The target was the regulatory protein RecX from Prosthecochloris.

Target sequence: MHDKPSPHQEKHKAFELALRLLSLRQHARYEIREKLRLKGFSNVAAEHTIQRLDQLQLLDDLAFSTGFIRSRCRTKPSGPYKLRYELRKKGIEEEVIDQALDGFDSWEECKKAAIKKLPHLKGERQVRERKLQAHLMSRGFDNEVIREVLSELQTGA

Starting minibinder: DDDEARLITELYYIAFIGLRRAALRLIRRIMAGRPPDDDDDDDDDDPPPPDDDDNSDIPPAIVRVVNAIVSIIAGILAVRIARLLAAA

Predicted complex (target, then binder):
Amino acid sequence: MHDKPSPHQEKHKAFELALRLLSLRQHARYEIREKLRLKGFSNVAAEHTIQRLDQLQLLDDLAFSTGFIRSRCRTKPSGPYKLRYELRKKGIEEEVIDQALDGFDSWEECKKAAIKKLPHLKGERQVRERKLQAHLMSRGFDNEVIREVLSELQTGA
Amino acid sequence: DDDEARLITELYYIAFIGLRRAALRLIRRIMAGRPPDDDDDDDDDDPPPPDDDDNSDIPPAIVRVVNAIVSIIAGILAVRIARLLAAA
């Protein structure tokens, strides 16, 4: 009965929630928008909140994407195709994904993934190599990078 | 009053978010080169777990200290700035 906020109160509550979310960790703007929607805020209040956060420079999808790539690869080395797919799911625009992956060392990450998987493979050498290649493809690495890494591992170091 | 309290709250969060990000960036740079340590990873095509923690590479004790110090600084800034703005 007294629970409906005015449009003014709704905007303040949405903005306060967004600030609390950002105080816990970096968020993509899509994540803030979705969390506000799930809490029942109107599209008008959510977009007003996003605009205010942008003006305050508290939204930075490039910083979010860079941090995401760093954290994901620390726990489970991943290639550019998989990282791009996951960042798209987070609502990150292609231009920002391109920037976040600029300078990404796919060869080094692929080598990490290969070294990590290789001891678990069984069978003849050629069978193990095919299984490793399939695994690295599923992790999002390009075929050319995979071939270079496999060649390096055969010749050592 | 209500407007001043709201301004203080907003300034606090804005300062906290900005200062915390800067502090963790610096700490991460100092700690560069710490290798990931994982012993057993025999999954093939599992989807990766959701990853929304941009400071998972920093020991939690250090994050807690940063949060505590930054919170104090942000609080002082928020109150002092809000009162100067309200007096104008």

All structures and binding changes here came from a computational model that judged predicted interfaces, and none was measured.

The first variant was R28->M/D41->M. Binder R28, in helix 1, had rested against target R70 despite their like charges, and loop residue D41 against target K116. Predicted binding was essentially unchanged, and the parent sequence was kept. In a shifted pose, M28 only grazed R70 and M41 had no stable partner, while binder D57 gained a salt bridge to target R74. Lost contacts may have offset any relief of repulsion.

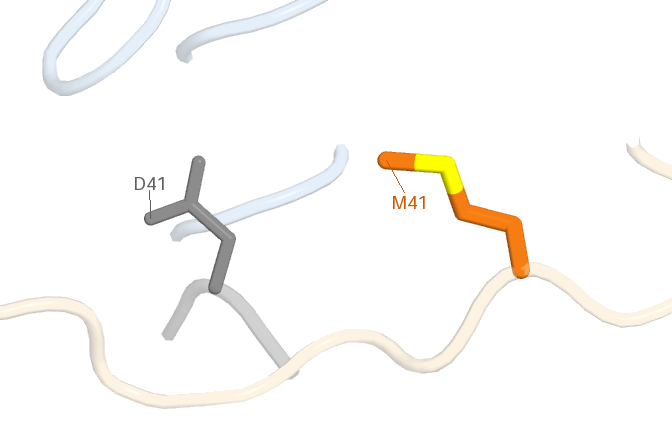
D41->M, with the old binder laid onto the new pose and no target residue near enough to draw; close-ups show old side chains in gray, new ones in orange and target residues in blue. Only one of the repeated predictions is pictured each time, with dashes for its possible hydrogen bonds; some don't hold up in repeat predictions, and the text doesn't count them.

In R20->M/D38->N, the helix 1 arginine had lightly touched target S23, L24 and R25, and the loop aspartate had formed a salt bridge with target K116. The pair was predicted to impair binding severely and was dropped. The model found no reliable pose. Losing the charge pair may have mattered, but neither replacement was tested alone.

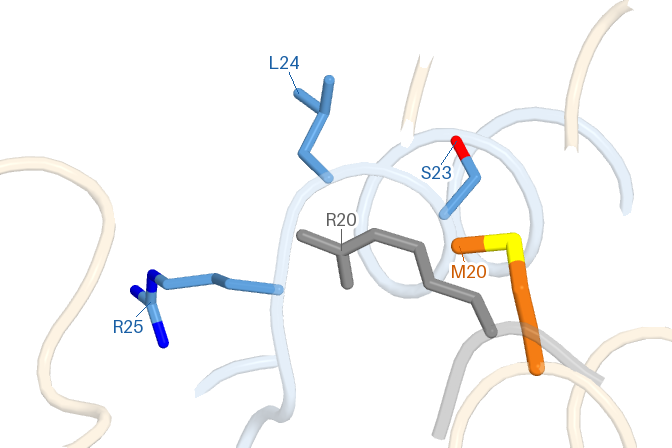
R20->M laid onto the earlier pose, with target S23, L24 and R25.

E10->N/D54->K came next. Binder E10, in helix 1, had lain against target F15 and L19 and paired with R52, while loop residue D54 had skimmed target Q26 and R70. Predicted binding was greatly reduced, so the parent sequence stood. No placement of the binder was trustworthy. Asparagine probably covered the hydrophobic patch poorly, and lysine may have been repelled by nearby target arginines.

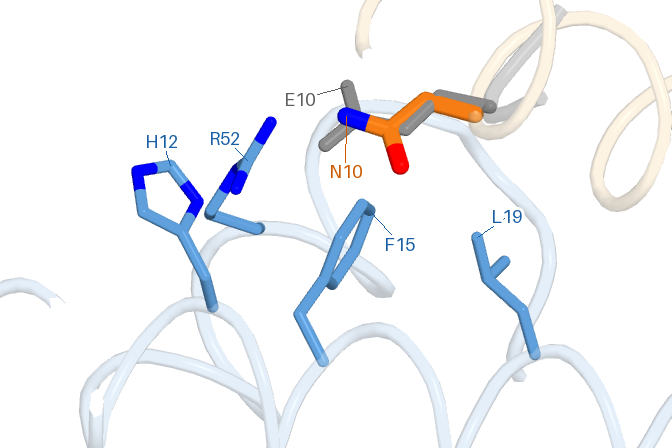
E10->N laid onto the earlier pose, with target H12, F15, L19 and R52.

D52->F/V65->A altered a loop residue that had leaned on target R25 and a helix 2 residue with no lasting target contact. The predicted effect was positive, and this variant became the parent sequence. F52 settled against target F64, F68 and S71, whereas A65 stayed off the interface. Burying a ring against an aromatic patch was the likeliest explanation, although an indirect contribution from A65 could not be excluded.

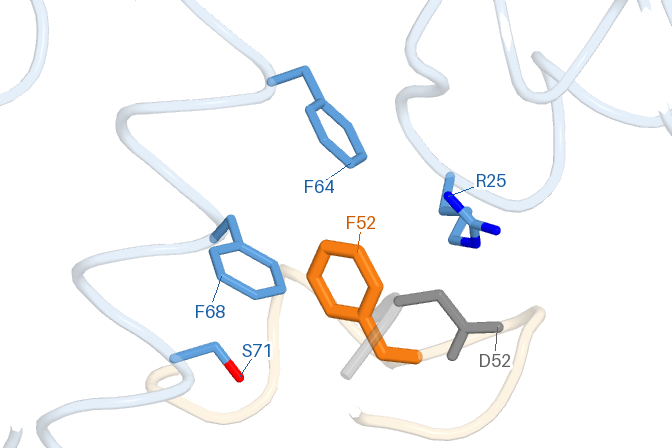
D52->F, with target R25, F64, F68 and S71.

Before R21->E/P35->H, the helix 1 arginine had hydrogen-bonded to target Q26 and the backbone of L58, and the loop proline had no regular partner. By the model, this variant was less likely to bind, and it was set aside. E21 still bonded to Q26 but no longer to L58, and H35 engaged nothing. Glutamate cannot donate a hydrogen bond to a backbone carbonyl as arginine can, which may explain the decline.

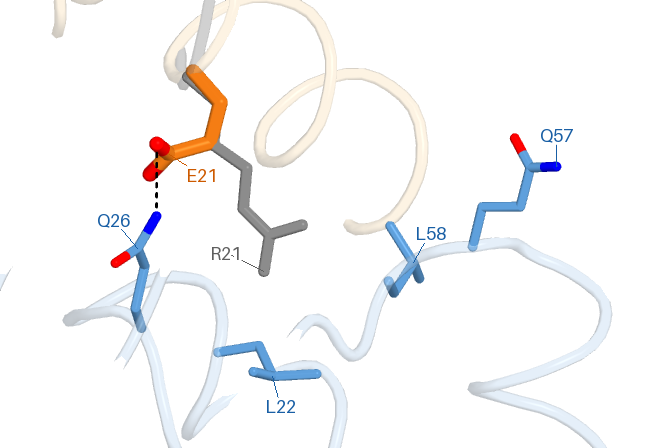
R21->E, with target L22, Q26, Q57 and L58.

P35->L/D37->Q changed two loop residues, of which only D37 had brushed the target, at R74. Predicted binding stayed about level, leaving the parent sequence in place. L35 remained out of contact and Q37 was as marginal as the aspartate. Binder P36 lost its contact with R74, apparently at little cost.

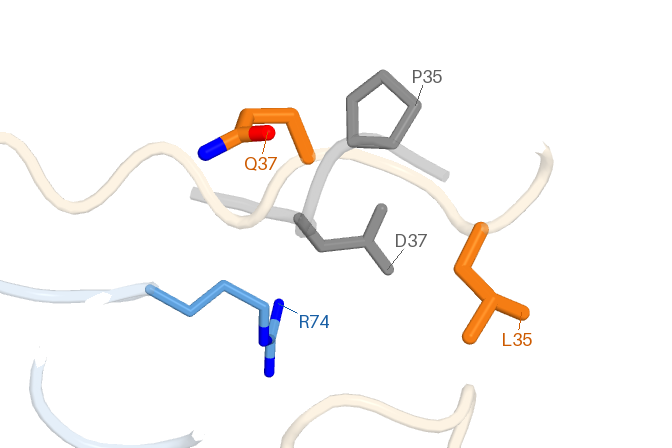
D37->Q and P35->L, with target R74 and the old binder laid onto the new pose.

With R28->L/P47->V, the arginine beside target R70 was replaced again, together with a loop proline that had grazed target K89. The combination was computed to be unfavorable and was not kept. L28 scarcely reached R70, V47 touched nothing steadily, and binder R21 lost its hydrogen bond to target Q26. Since the M28 variant had been tolerated, removing the arginine was probably not the whole cause; the lost bond or a more flexible loop may have contributed.

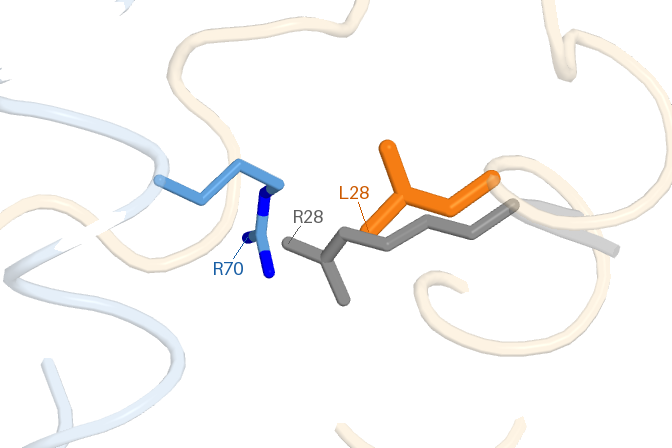
R28->L, with target R70.

In the loop variant D39->S/D43->E, D39 had lacked a steady partner and D43 had lain at the edge of target K76, K117 and H135. The predicted effect was neutral, and neither replacement was retained. S39 faintly touched target T75 and K116, while E43 fell out of contact. Such glancing contacts seemed to count for little.

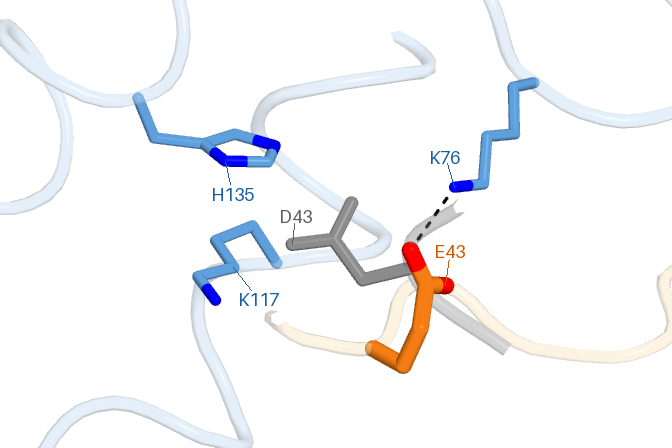
D43->E, with target K76, K117 and H135.

R34->L/F52->P replaced a loop arginine that made no consistent contact and the ring seated on target F64, F68 and S71. This was predicted to impair binding, so the parent sequence remained. L34 found no partner, and P52 retained only F68. Proline offers less surface and constrains the backbone, so the result supported a need for a large ring here, though nearby charge pairs also rearranged.

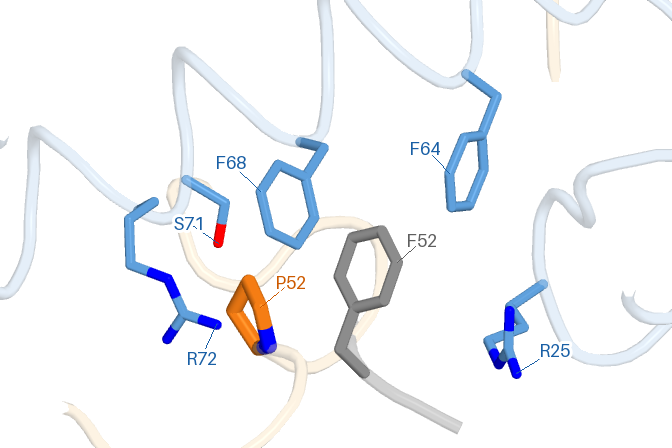
F52->P, with target R25, F64, F68, S71 and R72.

D45->E/D51->M involved salt bridges from the binder loop, D45 to target R139 and D51 to target R25 and K35. Predicted binding hardly moved, and the variant was not carried forward. Neither new residue held a steady contact, suggesting that these bridges were dispensable, perhaps because water competes well for exposed charges.

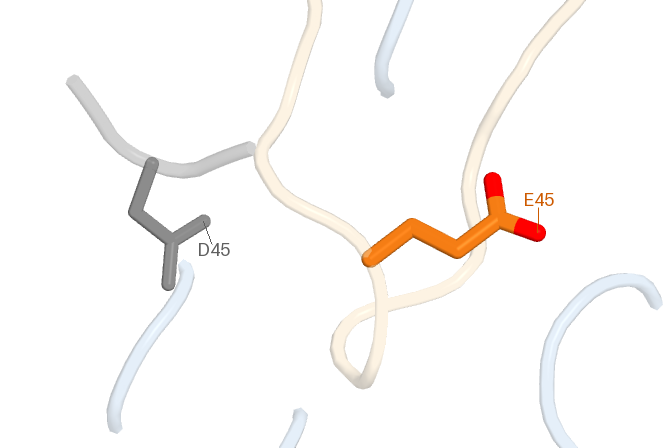
D45->E, with the old binder laid onto the new pose and no target residue near enough to draw.

For F16->Y/D54->E, the helix 1 phenylalanine had rested on target S23, and the loop aspartate had only skirted target R25, Q26 and R70. Predicted binding was improved, making this the new parent sequence. Y16 kept the S23 contact. E54 lay against R25, hydrogen-bonded to the backbone of Q26 and used its own backbone to bond to R70, while binder D51 also settled against R25. Glutamate's extra methylene probably supplied the needed reach, though the tyrosine's share was not isolated.

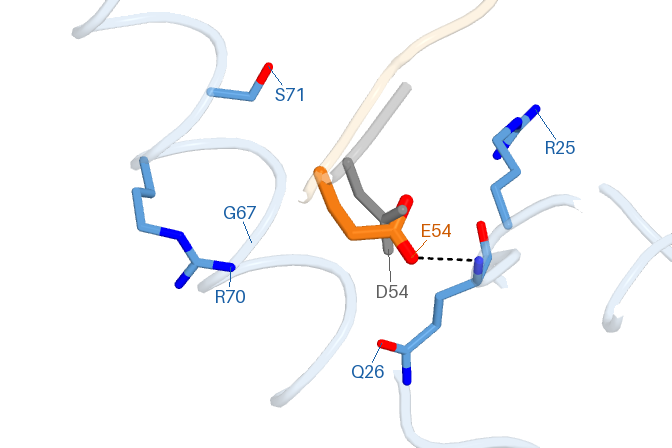
D54->E, with target R25, Q26, G67, R70 and S71.

T9->R/P49->D changed a helix 1 threonine that had just reached target E16 and a loop proline with no fixed partner. The model judged binding about as likely as before, and the parent sequence was kept. R9 formed a salt bridge with E16, and D49 brushed target K89 and K90. Binder F52 lost contact with target R25, possibly cancelling a small gain.

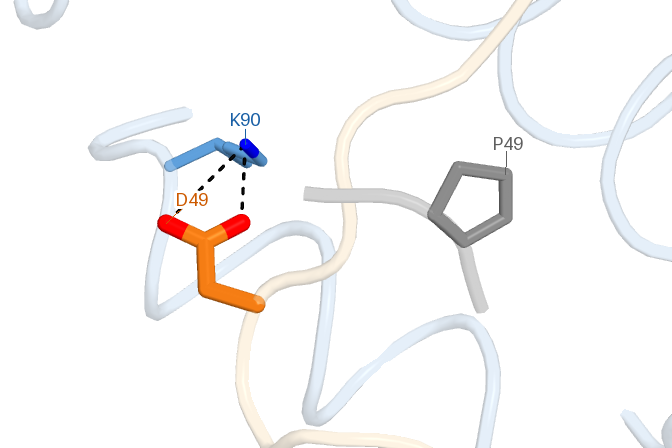
P49->D, with target K90 and the old binder laid onto the new pose.

In R20->F/E54->I, binder R20 had lightly touched target L24, and E54 had engaged target R25, Q26 and R70. The predicted effect was negative, and the variant was discarded. F20 made no steady contact. I54 kept the backbone bond to R70 and lay against target G67, but gave up R25 and Q26. Isoleucine's inability to hydrogen-bond through its side chain was a plausible cause, although both variants lacking R20 had now fared poorly.

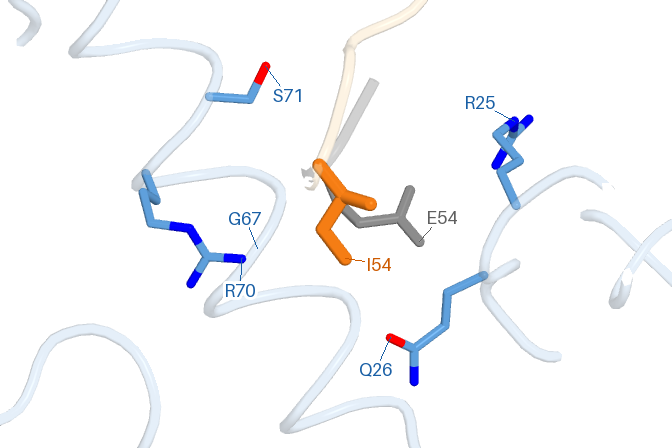
E54->I, with target R25, Q26, G67, R70 and S71.

T9->R/D39->A revisited the threonine near target E16, this time with a loop aspartate that had no stable contact. Predicted binding was unchanged, as was the parent sequence. R9 again paired with E16, and A39 rested on target T75. This salt bridge had now appeared twice without benefit, suggesting that it added little.

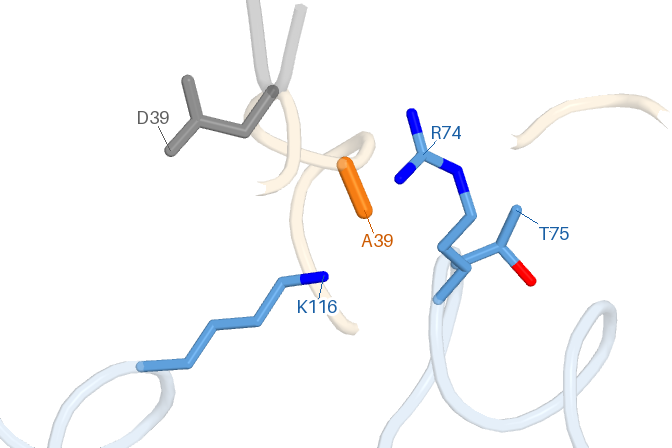
D39->A, with target R74, T75 and K116.

Ahead of R6->M/D53->E, the helix 1 arginine had lain on target H12, and the loop aspartate had bonded to target S71 through its own backbone. The replacements were computed to be neutral and were not adopted. Both contacts survived, presumably because methionine can mimic arginine's aliphatic stem and a backbone bond depends little on the side chain.

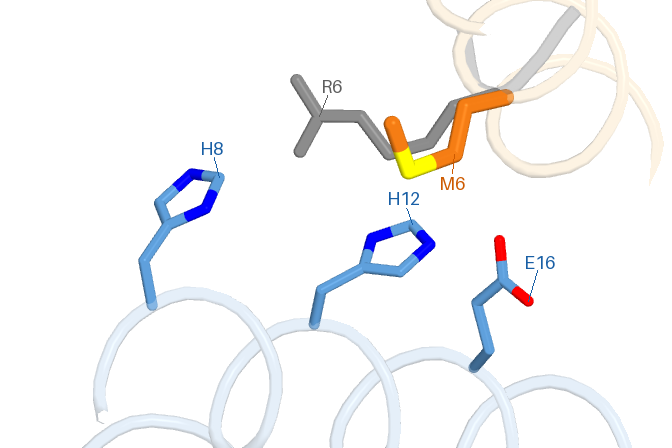
R6->M, with target H8, H12 and E16.

R6->K/E10->F fell within helix 1. R6 had rested on target H12, while E10 had hydrogen-bonded to H12, covered target F15 and L19, and paired with target R52. No clear change in binding was predicted, so the parent sequence stayed. K6 only grazed H12, but F10 spread across H12, F15, E16 and L19. Added nonpolar contact may have compensated for the lost polar bonds, which the smaller asparagine would have been less able to do.

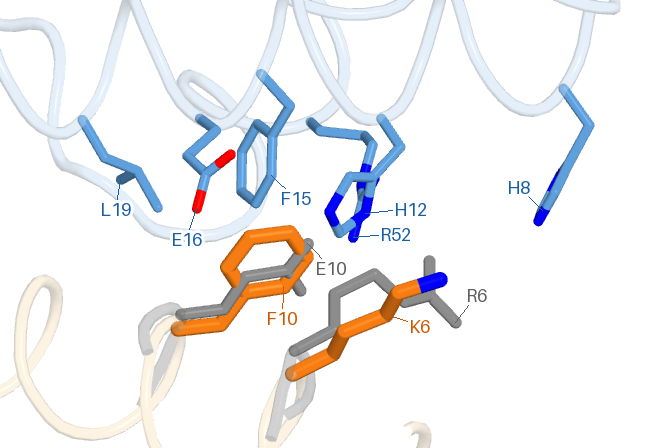
E10->F and R6->K, with target H8, H12, F15, E16, L19 and R52.

In Y13->F/P48->D, the helix 1 tyrosine had covered target L19, R20 and S23, and the loop proline had brushed target R72. The predicted effect was negligible, and the variant was not taken further. F13 kept the same partners, implying that the hydroxyl was expendable. D48 formed salt bridges with target K76, K82 and R139, but its closeness to target E86 may have offset them.

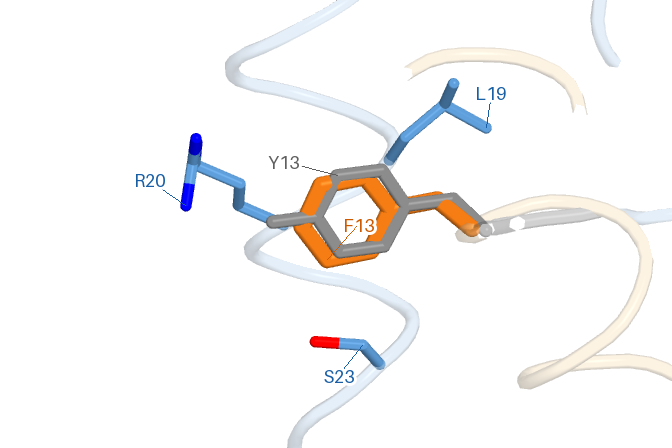
Y13->F, with target L19, R20 and S23.

F52->D/E54->D restored two starting loop residues. Binder F52 had been seated on target R25, F64 and F68, and E54 had engaged R25, Q26 and R70. By the model, the variant was far less likely to bind, and it was rejected. The pose shifted, D52 barely reached R25, and D54 had no steady partner. Because Y16 and A65 were still present, this pointed to F52 and E54, taken together, as the main source of the earlier predicted gains.

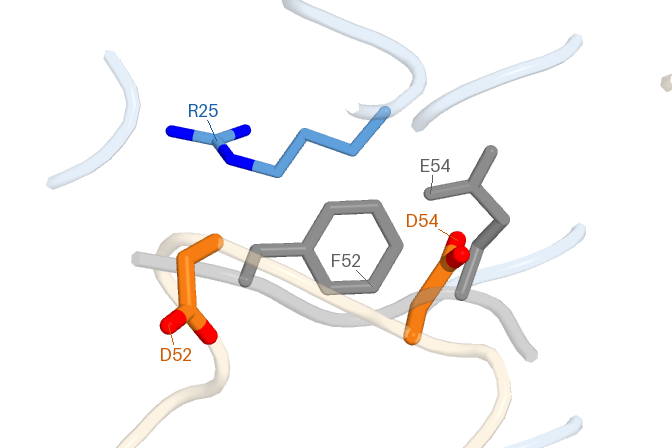
F52->D and E54->D, with target R25 and the old binder laid onto the new pose.

The best design carried F16->Y/D52->F/D54->E/V65->A. It had a confidently modelled interface and was predicted to bind better than the starting design.

Final sequence: DDDEARLITELYYIAYIGLRRAALRLIRRIMAGRPPDDDDDDDDDDPPPPDFDENSDIPPAIVRAVNAIVSIIAGILAVRIARLLAAA

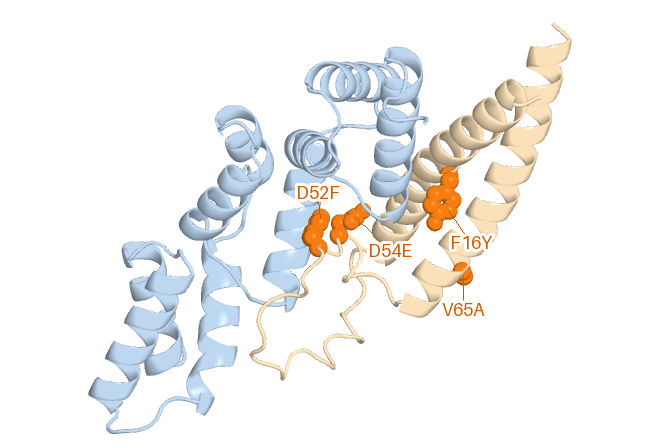
The final complex, with the target in pale blue, the binder in pale orange and side chains that differ from the start as orange spheres.

Overall, the predictions favored a binder that held RecX through helix 1 and a short stretch of loop. In the loop, they favored an aromatic ring at position 52 against target F64 and F68, and glutamate at 54 to reach target R25 and Q26. Along the helix, they favored glutamate or phenylalanine at 10 over target F15 and L19, a ring at 13, and arginine at 21 for the backbone of target L58. Binder I14 and I17, never varied, covered the target's leucine patch at L19, L22, L56 and L58.

Extra peripheral salt bridges brought no predicted gain, and neither did removing the like-charge pairing of binder R28 with target R70. The changes to avoid, each seen only alongside another replacement, were proline or aspartate at 52; lysine, isoleucine or aspartate at 54; asparagine at 10; glutamate at 21; and, less certainly, hydrophobic residues at 20, leucine at 28 or loss of the charge at 38.